# Fitting a helical minibinder to isoleucine–tRNA ligase

A binder at this site has to cover nonpolar side chains and exposed backbone while accommodating the charged residues scattered among them. The surface combines helices, strands and loops, so the shape and polarity it asks for shift over short distances. The target was an isoleucine–tRNA ligase sequence, possibly a single domain, from a marine sediment metagenome, and the binder was a 71-residue design with three helices.

Target sequence: MPGYVVSSEGNYAVAVPTEISPELASEGMAREIVHRLQIMRRSAGFDIADYIVTYYQGEAYVRQVMEEFADYIKQETLSKELVEGVPEEDVFTESHKLGGYDILLGVRKGAVY

Starting binder: NPPEEERRIRDLLFAVAYLYRDFLREEEDEEVVRQIFRIAAKAVLKLNGLPIDEKKIDEAFDLAIEYLRSQ

The predicted pose of the binder on its target:
Amino acid sequence: MPGYVVSSEGNYAVAVPTEISPELASEGMAREIVHRLQIMRRSAGFDIADYIVTYYQGEAYVRQVMEEFADYIKQETLSKELVEGVPEEDVFTESHKLGGYDILLGVRKGAVY
Amino acid sequence: NPPEEERRIRDLLFAVAYLYRDFLREEEDEEVVRQIFRIAAKAVLKLNGLPIDEKKIDEAFDLAIEYLRSQ
């Protein structure tokens, strides 16, 4: 059975899993990036079914997360590509700090074929 | 004081915020939320043999709340 410890302070008691791994942090980072990209799609005025190209620039850890979870991120945001780098000036961008890591995200509509 | 230890602390504190994200997002009493986060964060750091730094814990909490509630 996976273990929990109960930690108490004052009037509060919290059950905490004894095994919290770096994978949980990476998964959490990927899910929050997806969430932000989904909001950015709406802010940019894209249709719900539009395919996009997603840009990202950040610290080495951000690159690792984007690479490790690429298929998940692409599927959940309808991204045809995830492109590392600062996009051109016409691309809708937002700067964020997630888990203490700086990340620049950008989205543009993909070419129609 | 290696940079790797600081990174491990930062990543683990983010994982704690992620684990309790629904609670952090939904509970309106910020003092309750902060106390629960502190208890969980201290436990996680102790379990991983890392120093408990209450300043870093509070900084991680403030960042998490700002992000989670900025929708």

Nothing was measured in a laboratory: all structures and binding outcomes came from computation. Each variant was built on the best design so far, called the current lead, and compared with it. Swaps always name binder residues.

## The first helix and its neighbor

Asp11Gln greatly improved predicted binding. Asp11, in the binder's first helix, had rested against the target's Tyr101 and hydrogen-bonded to it, whereas Gln11 lay against the target's Tyr61. The binder's Arg10 gave up packing against the target's Gly99 and Gly100 but formed a salt bridge with its Glu59, and the binder's Leu12 reached the target's Ile20 and Ser21. Removing a negative charge near an acidic part of the target may have allowed this better seating. The variant became the current lead.

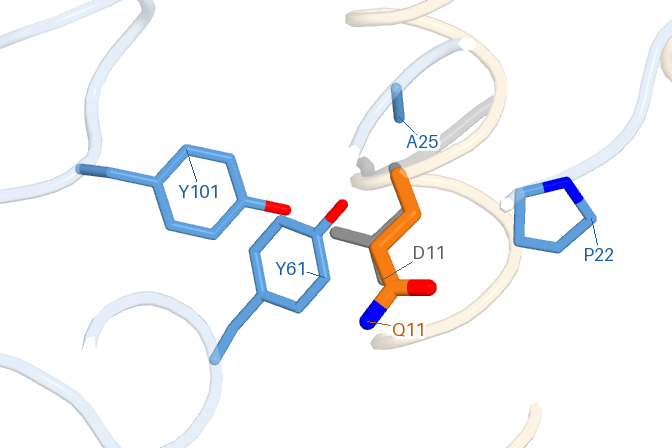
Asp11Gln beside the target's Pro22, Ala25, Tyr61 and Tyr101, with the old side chain in gray, the new one in orange and target residues in blue. Here and below, any dashes link polar atoms that lie close in one sampled model; only those that persist from model to model count as bonds in the text.

Ala40Lys, in the second helix, was predicted to destabilize the complex severely. Ala40 had only grazed the target's Val14 and Val16, while the lysine pressed against Val16. Despite new contacts elsewhere, the binder's Leu12, Phe14 and Tyr18 each lost a packing partner. A long, charged side chain probably fitted poorly against this nonpolar strand and disturbed the neighboring helix.

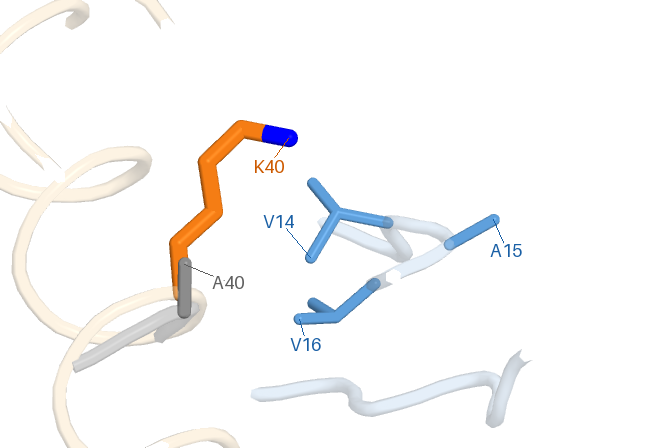
Ala40Lys next to the target's Val14, Ala15 and Val16.

## Along the face of the first helix

With Phe14Asn, predicted binding fell sharply. The phenylalanine had lain among the target's Ala25, Gly28, Met29, Gly99 and Tyr101, spanning a helix and the loop region beside it. The asparagine variant could not be placed reliably on the target, so its contacts were unknown. A small polar amide was presumably a poor substitute for a broad hydrophobic ring.

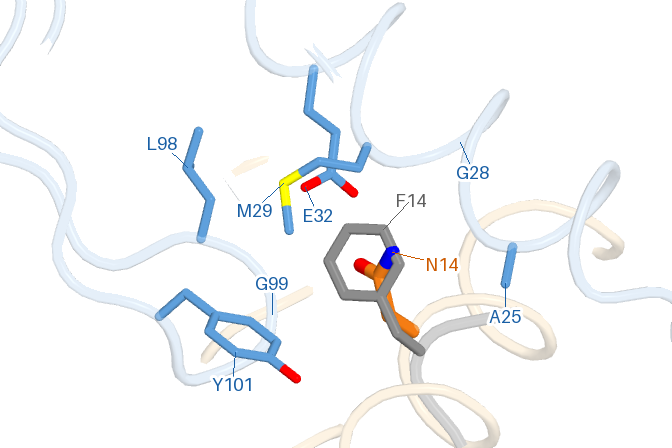
Phe14Asn with the target's Ala25, Gly28, Met29, Glu32, Leu98, Gly99 and Tyr101.

Leu12Tyr left predicted binding essentially unchanged. Tyrosine kept the leucine's contacts with the target's Ile20 and Ser21 and extended to Pro22. The position evidently had room for a ring, but the extra contact brought no clear benefit, and Leu12 stayed.

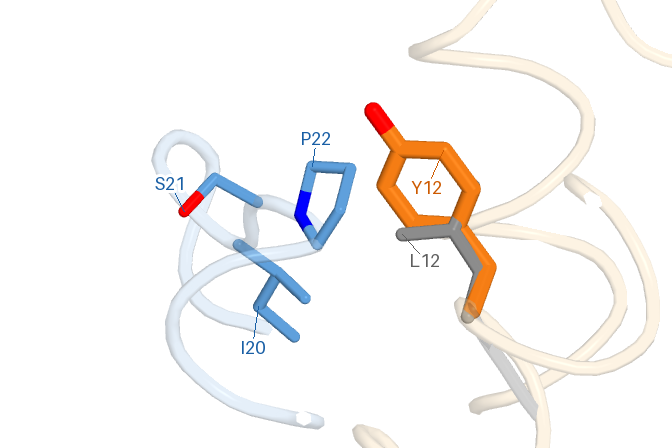
Leu12Tyr near the target's Ile20, Ser21 and Pro22.

Tyr18Ser reduced predicted binding. Tyr18 had covered the target's Leu24, Gly28 and Arg31 and hydrogen-bonded to that arginine, while serine scarcely reached Gly28. Glycine leaves a flat patch on a helix that a large ring can cover, and uncovering it was a likely cost. A new salt bridge from the binder's Arg21 to the target's Glu32 did not compensate.

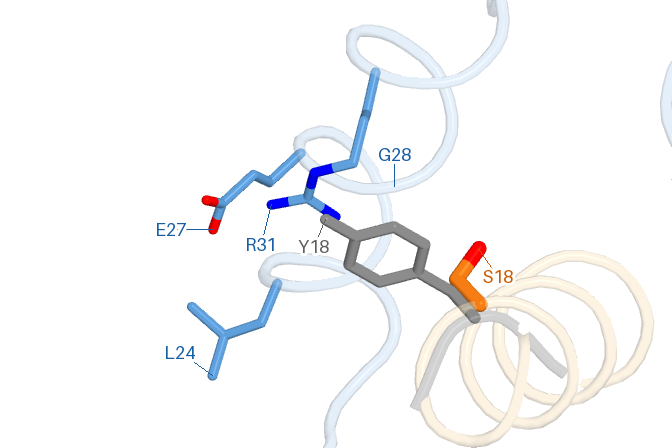
Tyr18Ser opposite the target's Leu24, Glu27, Gly28 and Arg31.

Gln11Val made no appreciable difference to predicted binding. Valine still met the target's Tyr61 and added Pro22, although the binder's Leu12 and Phe14 each shed a contact. Since a small nonpolar residue served about as well as glutamine, the earlier gain probably owed more to removing aspartate than to adding an amide. The current lead kept Gln11.

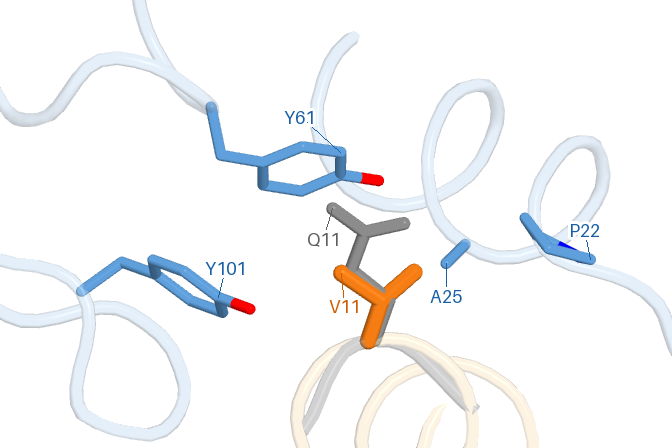
Gln11Val among the target's Pro22, Ala25, Tyr61 and Tyr101.

Phe14Leu was predicted to destabilize the complex. Leucine retained the target's Gly28 and Met29 and touched Glu32, but no longer reached Ala25, Gly99 or Tyr101. The binder's Arg10 also lost its salt bridge to the target's Glu59, which the binder's Arg7 took over. Together with the asparagine result, this suggested that position 14 needed the breadth of a ring as well as hydrophobicity.

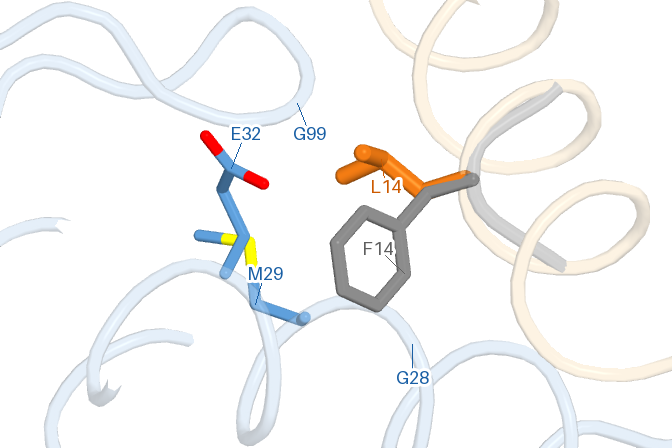
Phe14Leu with the target's Gly28, Met29, Glu32 and Gly99, the old binder superimposed on the new pose.

## Against the target's strands

The double swap Tyr18Glu/Ile39His greatly reduced predicted binding, and no dependable arrangement of the complex emerged. It removed the ring over the target's Leu24, Gly28 and Arg31 along with the second-helix isoleucine that had covered its Ser7, Glu9, Tyr12 and Val14. Both replacements were more polar and could have weakened packing, but their separate effects could not be told apart.

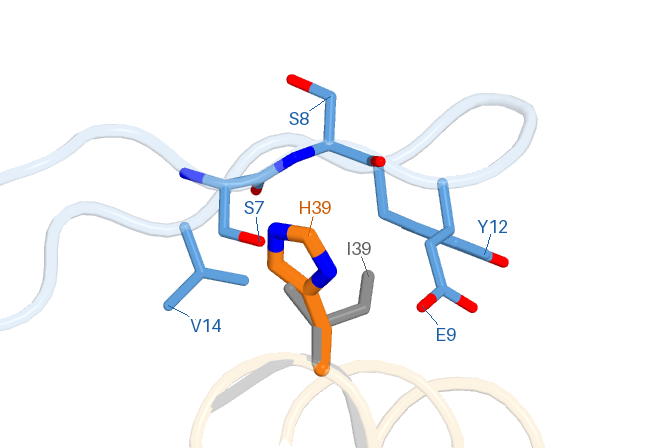
Ile39His near the target's Ser7, Ser8, Glu9, Tyr12 and Val14, with the variant superimposed on the earlier design's pose.

Predicted binding held steady with Tyr20Phe, in the first helix. Both rings lay against the target's Val14, but phenylalanine lacked the hydroxyl that had hydrogen-bonded to the backbone of the target's Ala15. That bond appeared dispensable, perhaps because water offers a hydroxyl similar partners in the unbound state. Tyr20 was retained.

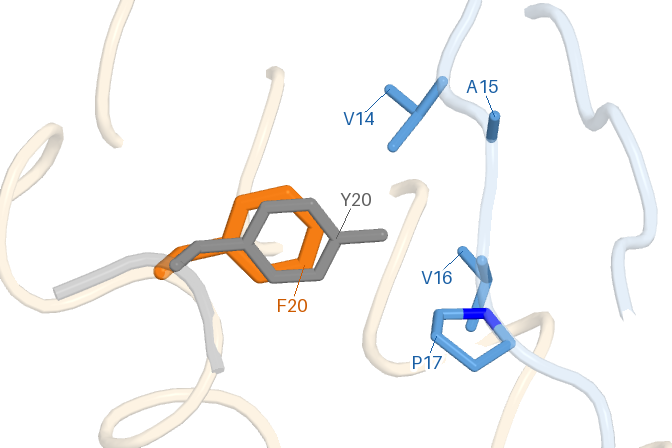
Tyr20Phe alongside the target's Val14, Ala15, Val16 and Pro17.

Ile36Val, in the second helix, was also neutral for predicted binding. The shorter side chain kept the target's Val14 and lost its Tyr12. The binder's Val32, Gln35 and Ile39 still touched that tyrosine, which may explain why the loss was tolerated. The swap was not carried forward.

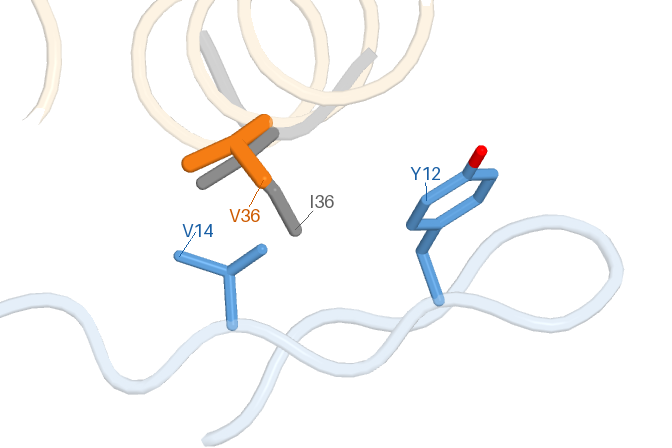
Ile36Val facing the target's Tyr12 and Val14.

## Around the target's Ile20 and Ala25

Val44Leu lowered predicted binding. Valine, in the second helix, had touched the target's Ile20. Leucine reached Val16 as well, but the binder's Leu19 lost its own contact with Ile20. The larger side chain may have crowded a space that was already well filled.

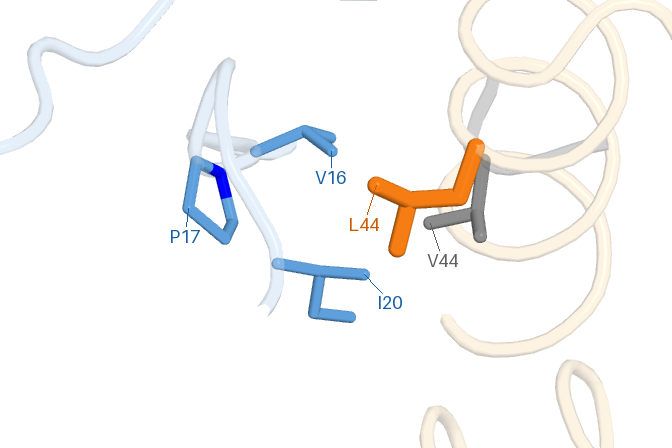
Val44Leu beside the target's Val16, Pro17 and Ile20.

Predicted binding was also reduced by Ala15Ser. Like alanine, serine sat against the target's Leu24 and Ala25, and it added a hydrogen bond to the Ala25 backbone. Meanwhile the binder's Leu12 lost the target's Ser21, and its Leu19 lost the target's Ile20. Burying a hydroxyl in this close, nonpolar junction between helices probably cost more than the bond returned.

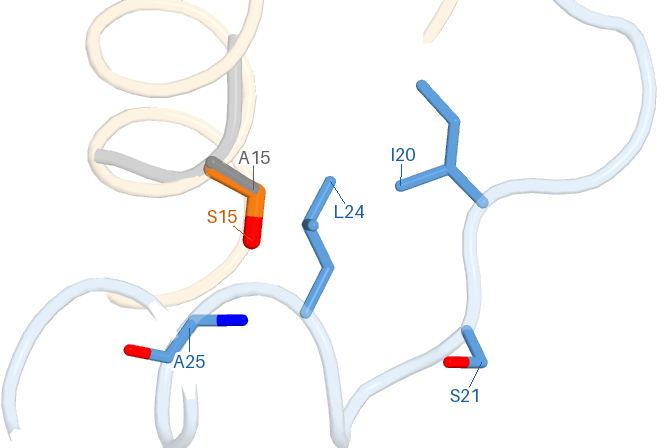
Ala15Ser with the target's Ile20, Ser21, Leu24 and Ala25.

## The third helix and the first helix beside it

Leu63Asn, in the third helix, was predicted to stabilize the complex. Both side chains lay against the target's Gly99 and Gly100, so the contacts did not explain the gain. A polar amide might suit the exposed backbone of this loop, although no new hydrogen bond was seen. This variant became the current lead, carrying Gln11 and Asn63.

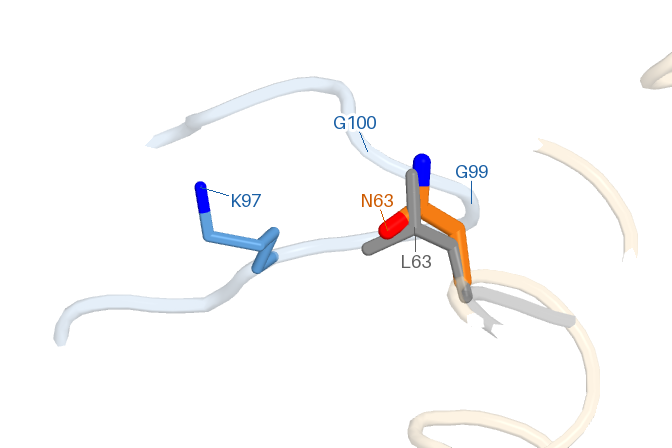
Leu63Asn near the target's Lys97, Gly99 and Gly100.

Gln11Trp/Ala15Tyr caused a large drop in predicted binding. Trp11 hydrogen-bonded to the target's Tyr61 and spread over its Ile20, Pro22, Ala25 and Tyr101. Tyr15 kept the target's Leu24 and Ala25, added Ile20 and bonded to the Ser21 backbone. Yet the binder's Phe14, Leu47 and Asn63 all lost contacts. Two bulky rings a helical turn apart may have wedged the binder out of position, though neither was tested alone.

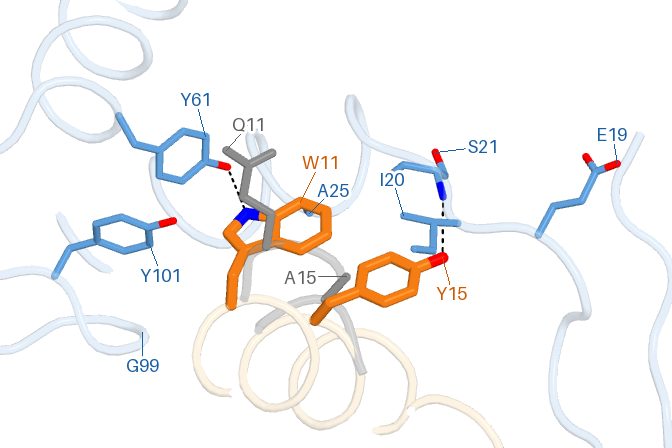
Gln11Trp/Ala15Tyr amid the target's Glu19, Ile20, Ser21, Ala25, Tyr61, Gly99 and Tyr101.

Phe61Met, in the third helix, reduced predicted binding. Neither residue made lasting contact with the target, leaving no direct explanation at the interface. The phenylalanine may have helped hold the binder's own helices in place.

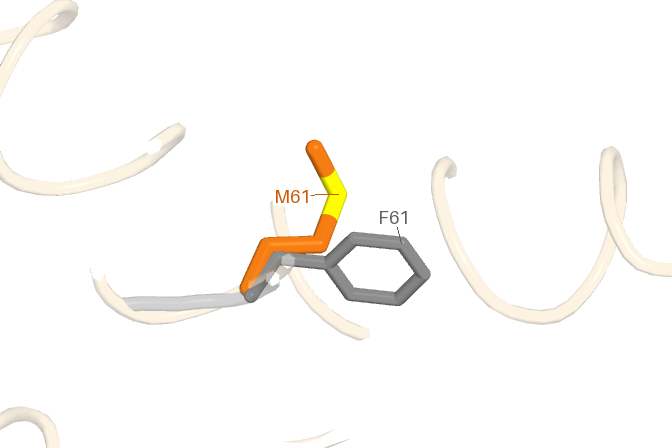
Phe61Met, with no target residue near enough to be drawn.

Arg10Pro/Asn63Trp was predicted to destabilize the complex strongly. Proline stayed against the target's Tyr101 but lost the arginine's salt bridge to Glu59 and its hydrogen bond to the Gly100 backbone. Trp63 left the target's Gly100, lay against Leu98 and Gly99, and bonded to the Lys97 backbone. Proline lacks the backbone NH that a helix uses for hydrogen bonding, making it a plausible culprit, but the tryptophan could also have contributed.

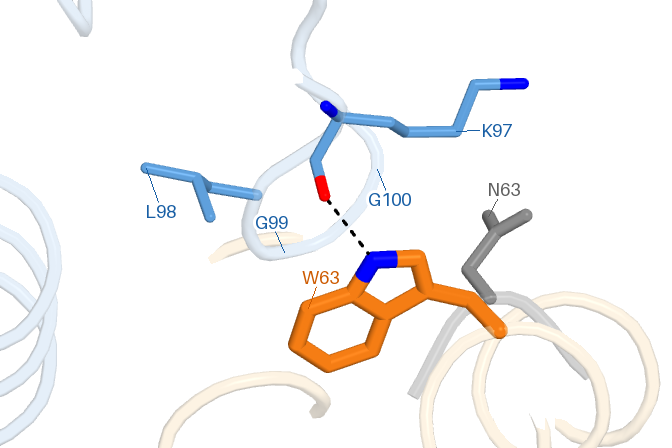
Asn63Trp beside the target's Lys97, Leu98, Gly99 and Gly100.

## Over the target's Gly28 and Glu32

Tyr18Trp left predicted binding about where it had been. In the current lead, Tyr18 touched the target's Leu24 and Gly28, and tryptophan extended that coverage to Arg31 and Glu32. Either large aromatic residue seemed adequate for this patch, and the current lead stayed as it was.

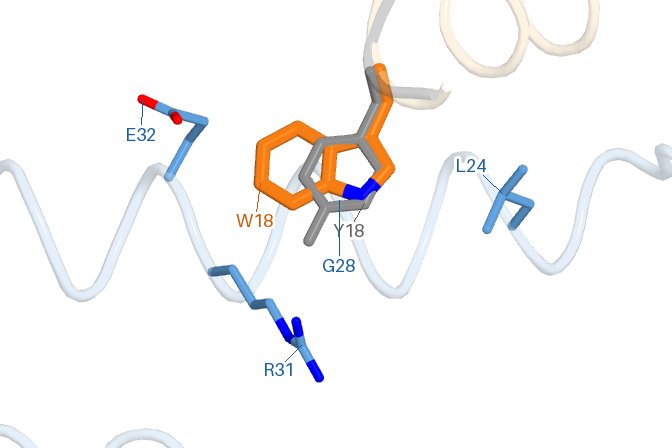
Tyr18Trp over the target's Leu24, Gly28, Arg31 and Glu32.

Tyr18Trp/Leu68Tyr improved predicted binding. Here Trp18 left the target's Leu24, lay against Gly28 and Arg31, and hydrogen-bonded to the Gly28 backbone. Leu68, in the third helix, had made no persistent target contact, and Tyr68 only brushed the target's Glu32. Elsewhere, the binder's Gln11 backbone bonded to the target's Tyr101, its Asn48 bonded to the target's Ile20 backbone, and its Phe14 traded the target's Tyr101 for Leu98.

Because tryptophan alone had been neutral, the gain apparently required Tyr68, whether by itself or through the pairing. A shift in how the binder sat was a possible cause. Both swaps were kept.

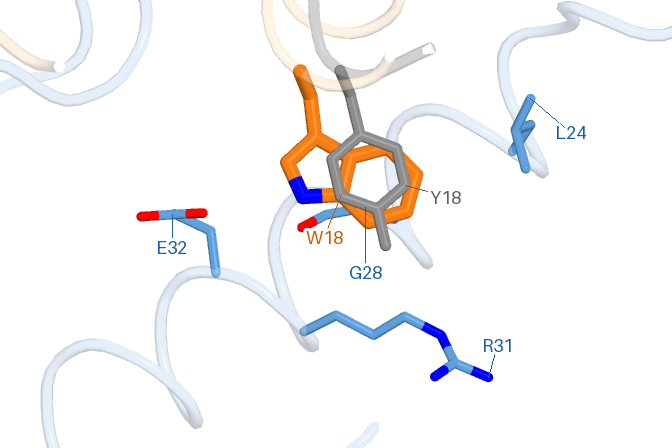
Tyr18Trp in the double variant, with the target's Leu24, Gly28, Arg31 and Glu32.

## What the target asks of a binder

The best design overall was Asp11Gln/Tyr18Trp/Leu63Asn/Leu68Tyr. Its predicted binding was greatly improved over the start, and its interface was modelled with confidence.

Final binder: NPPEEERRIRQLLFAVAWLYRDFLREEEDEEVVRQIFRIAAKAVLKLNGLPIDEKKIDEAFDNAIEYYRSQ

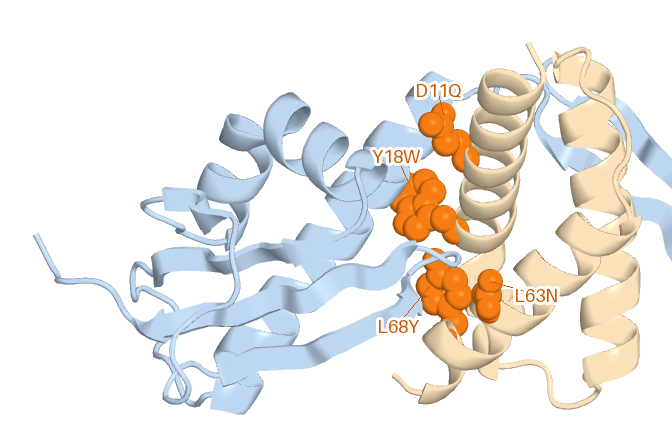
The final complex, with the target in pale blue, the binder in pale orange and the side chains that differ from the start as orange spheres.

The predictions favored a first helix with phenylalanine at position 14 and a large aromatic residue at 18, flanking the target's Gly28, with a small nonpolar alanine at 15. Position 11 did better with uncharged glutamine or valine than with aspartate. Arg10 supplied a salt bridge to the target's Glu59, although its value was never isolated.

Along the target's strands and adjoining loop, the predictions favored keeping the binder's Ala40 and Val44 compact. The binder's Ile36 and Ile39 provided nonpolar cover there, while its positions 12, 20 and 36 tolerated the modest changes tried. In the third helix, the preferred residues were Asn63 beside the target's glycine loop, Phe61 away from the interface, and Tyr68 together with Trp18.

The changes to avoid, by these predictions, were shrinking the rings at 14 or 18, putting lysine at 40 or serine at 15, and adding bulk at 44 or at 11 and 15 together. Extra contacts often failed to improve predicted binding, especially when neighboring residues lost theirs.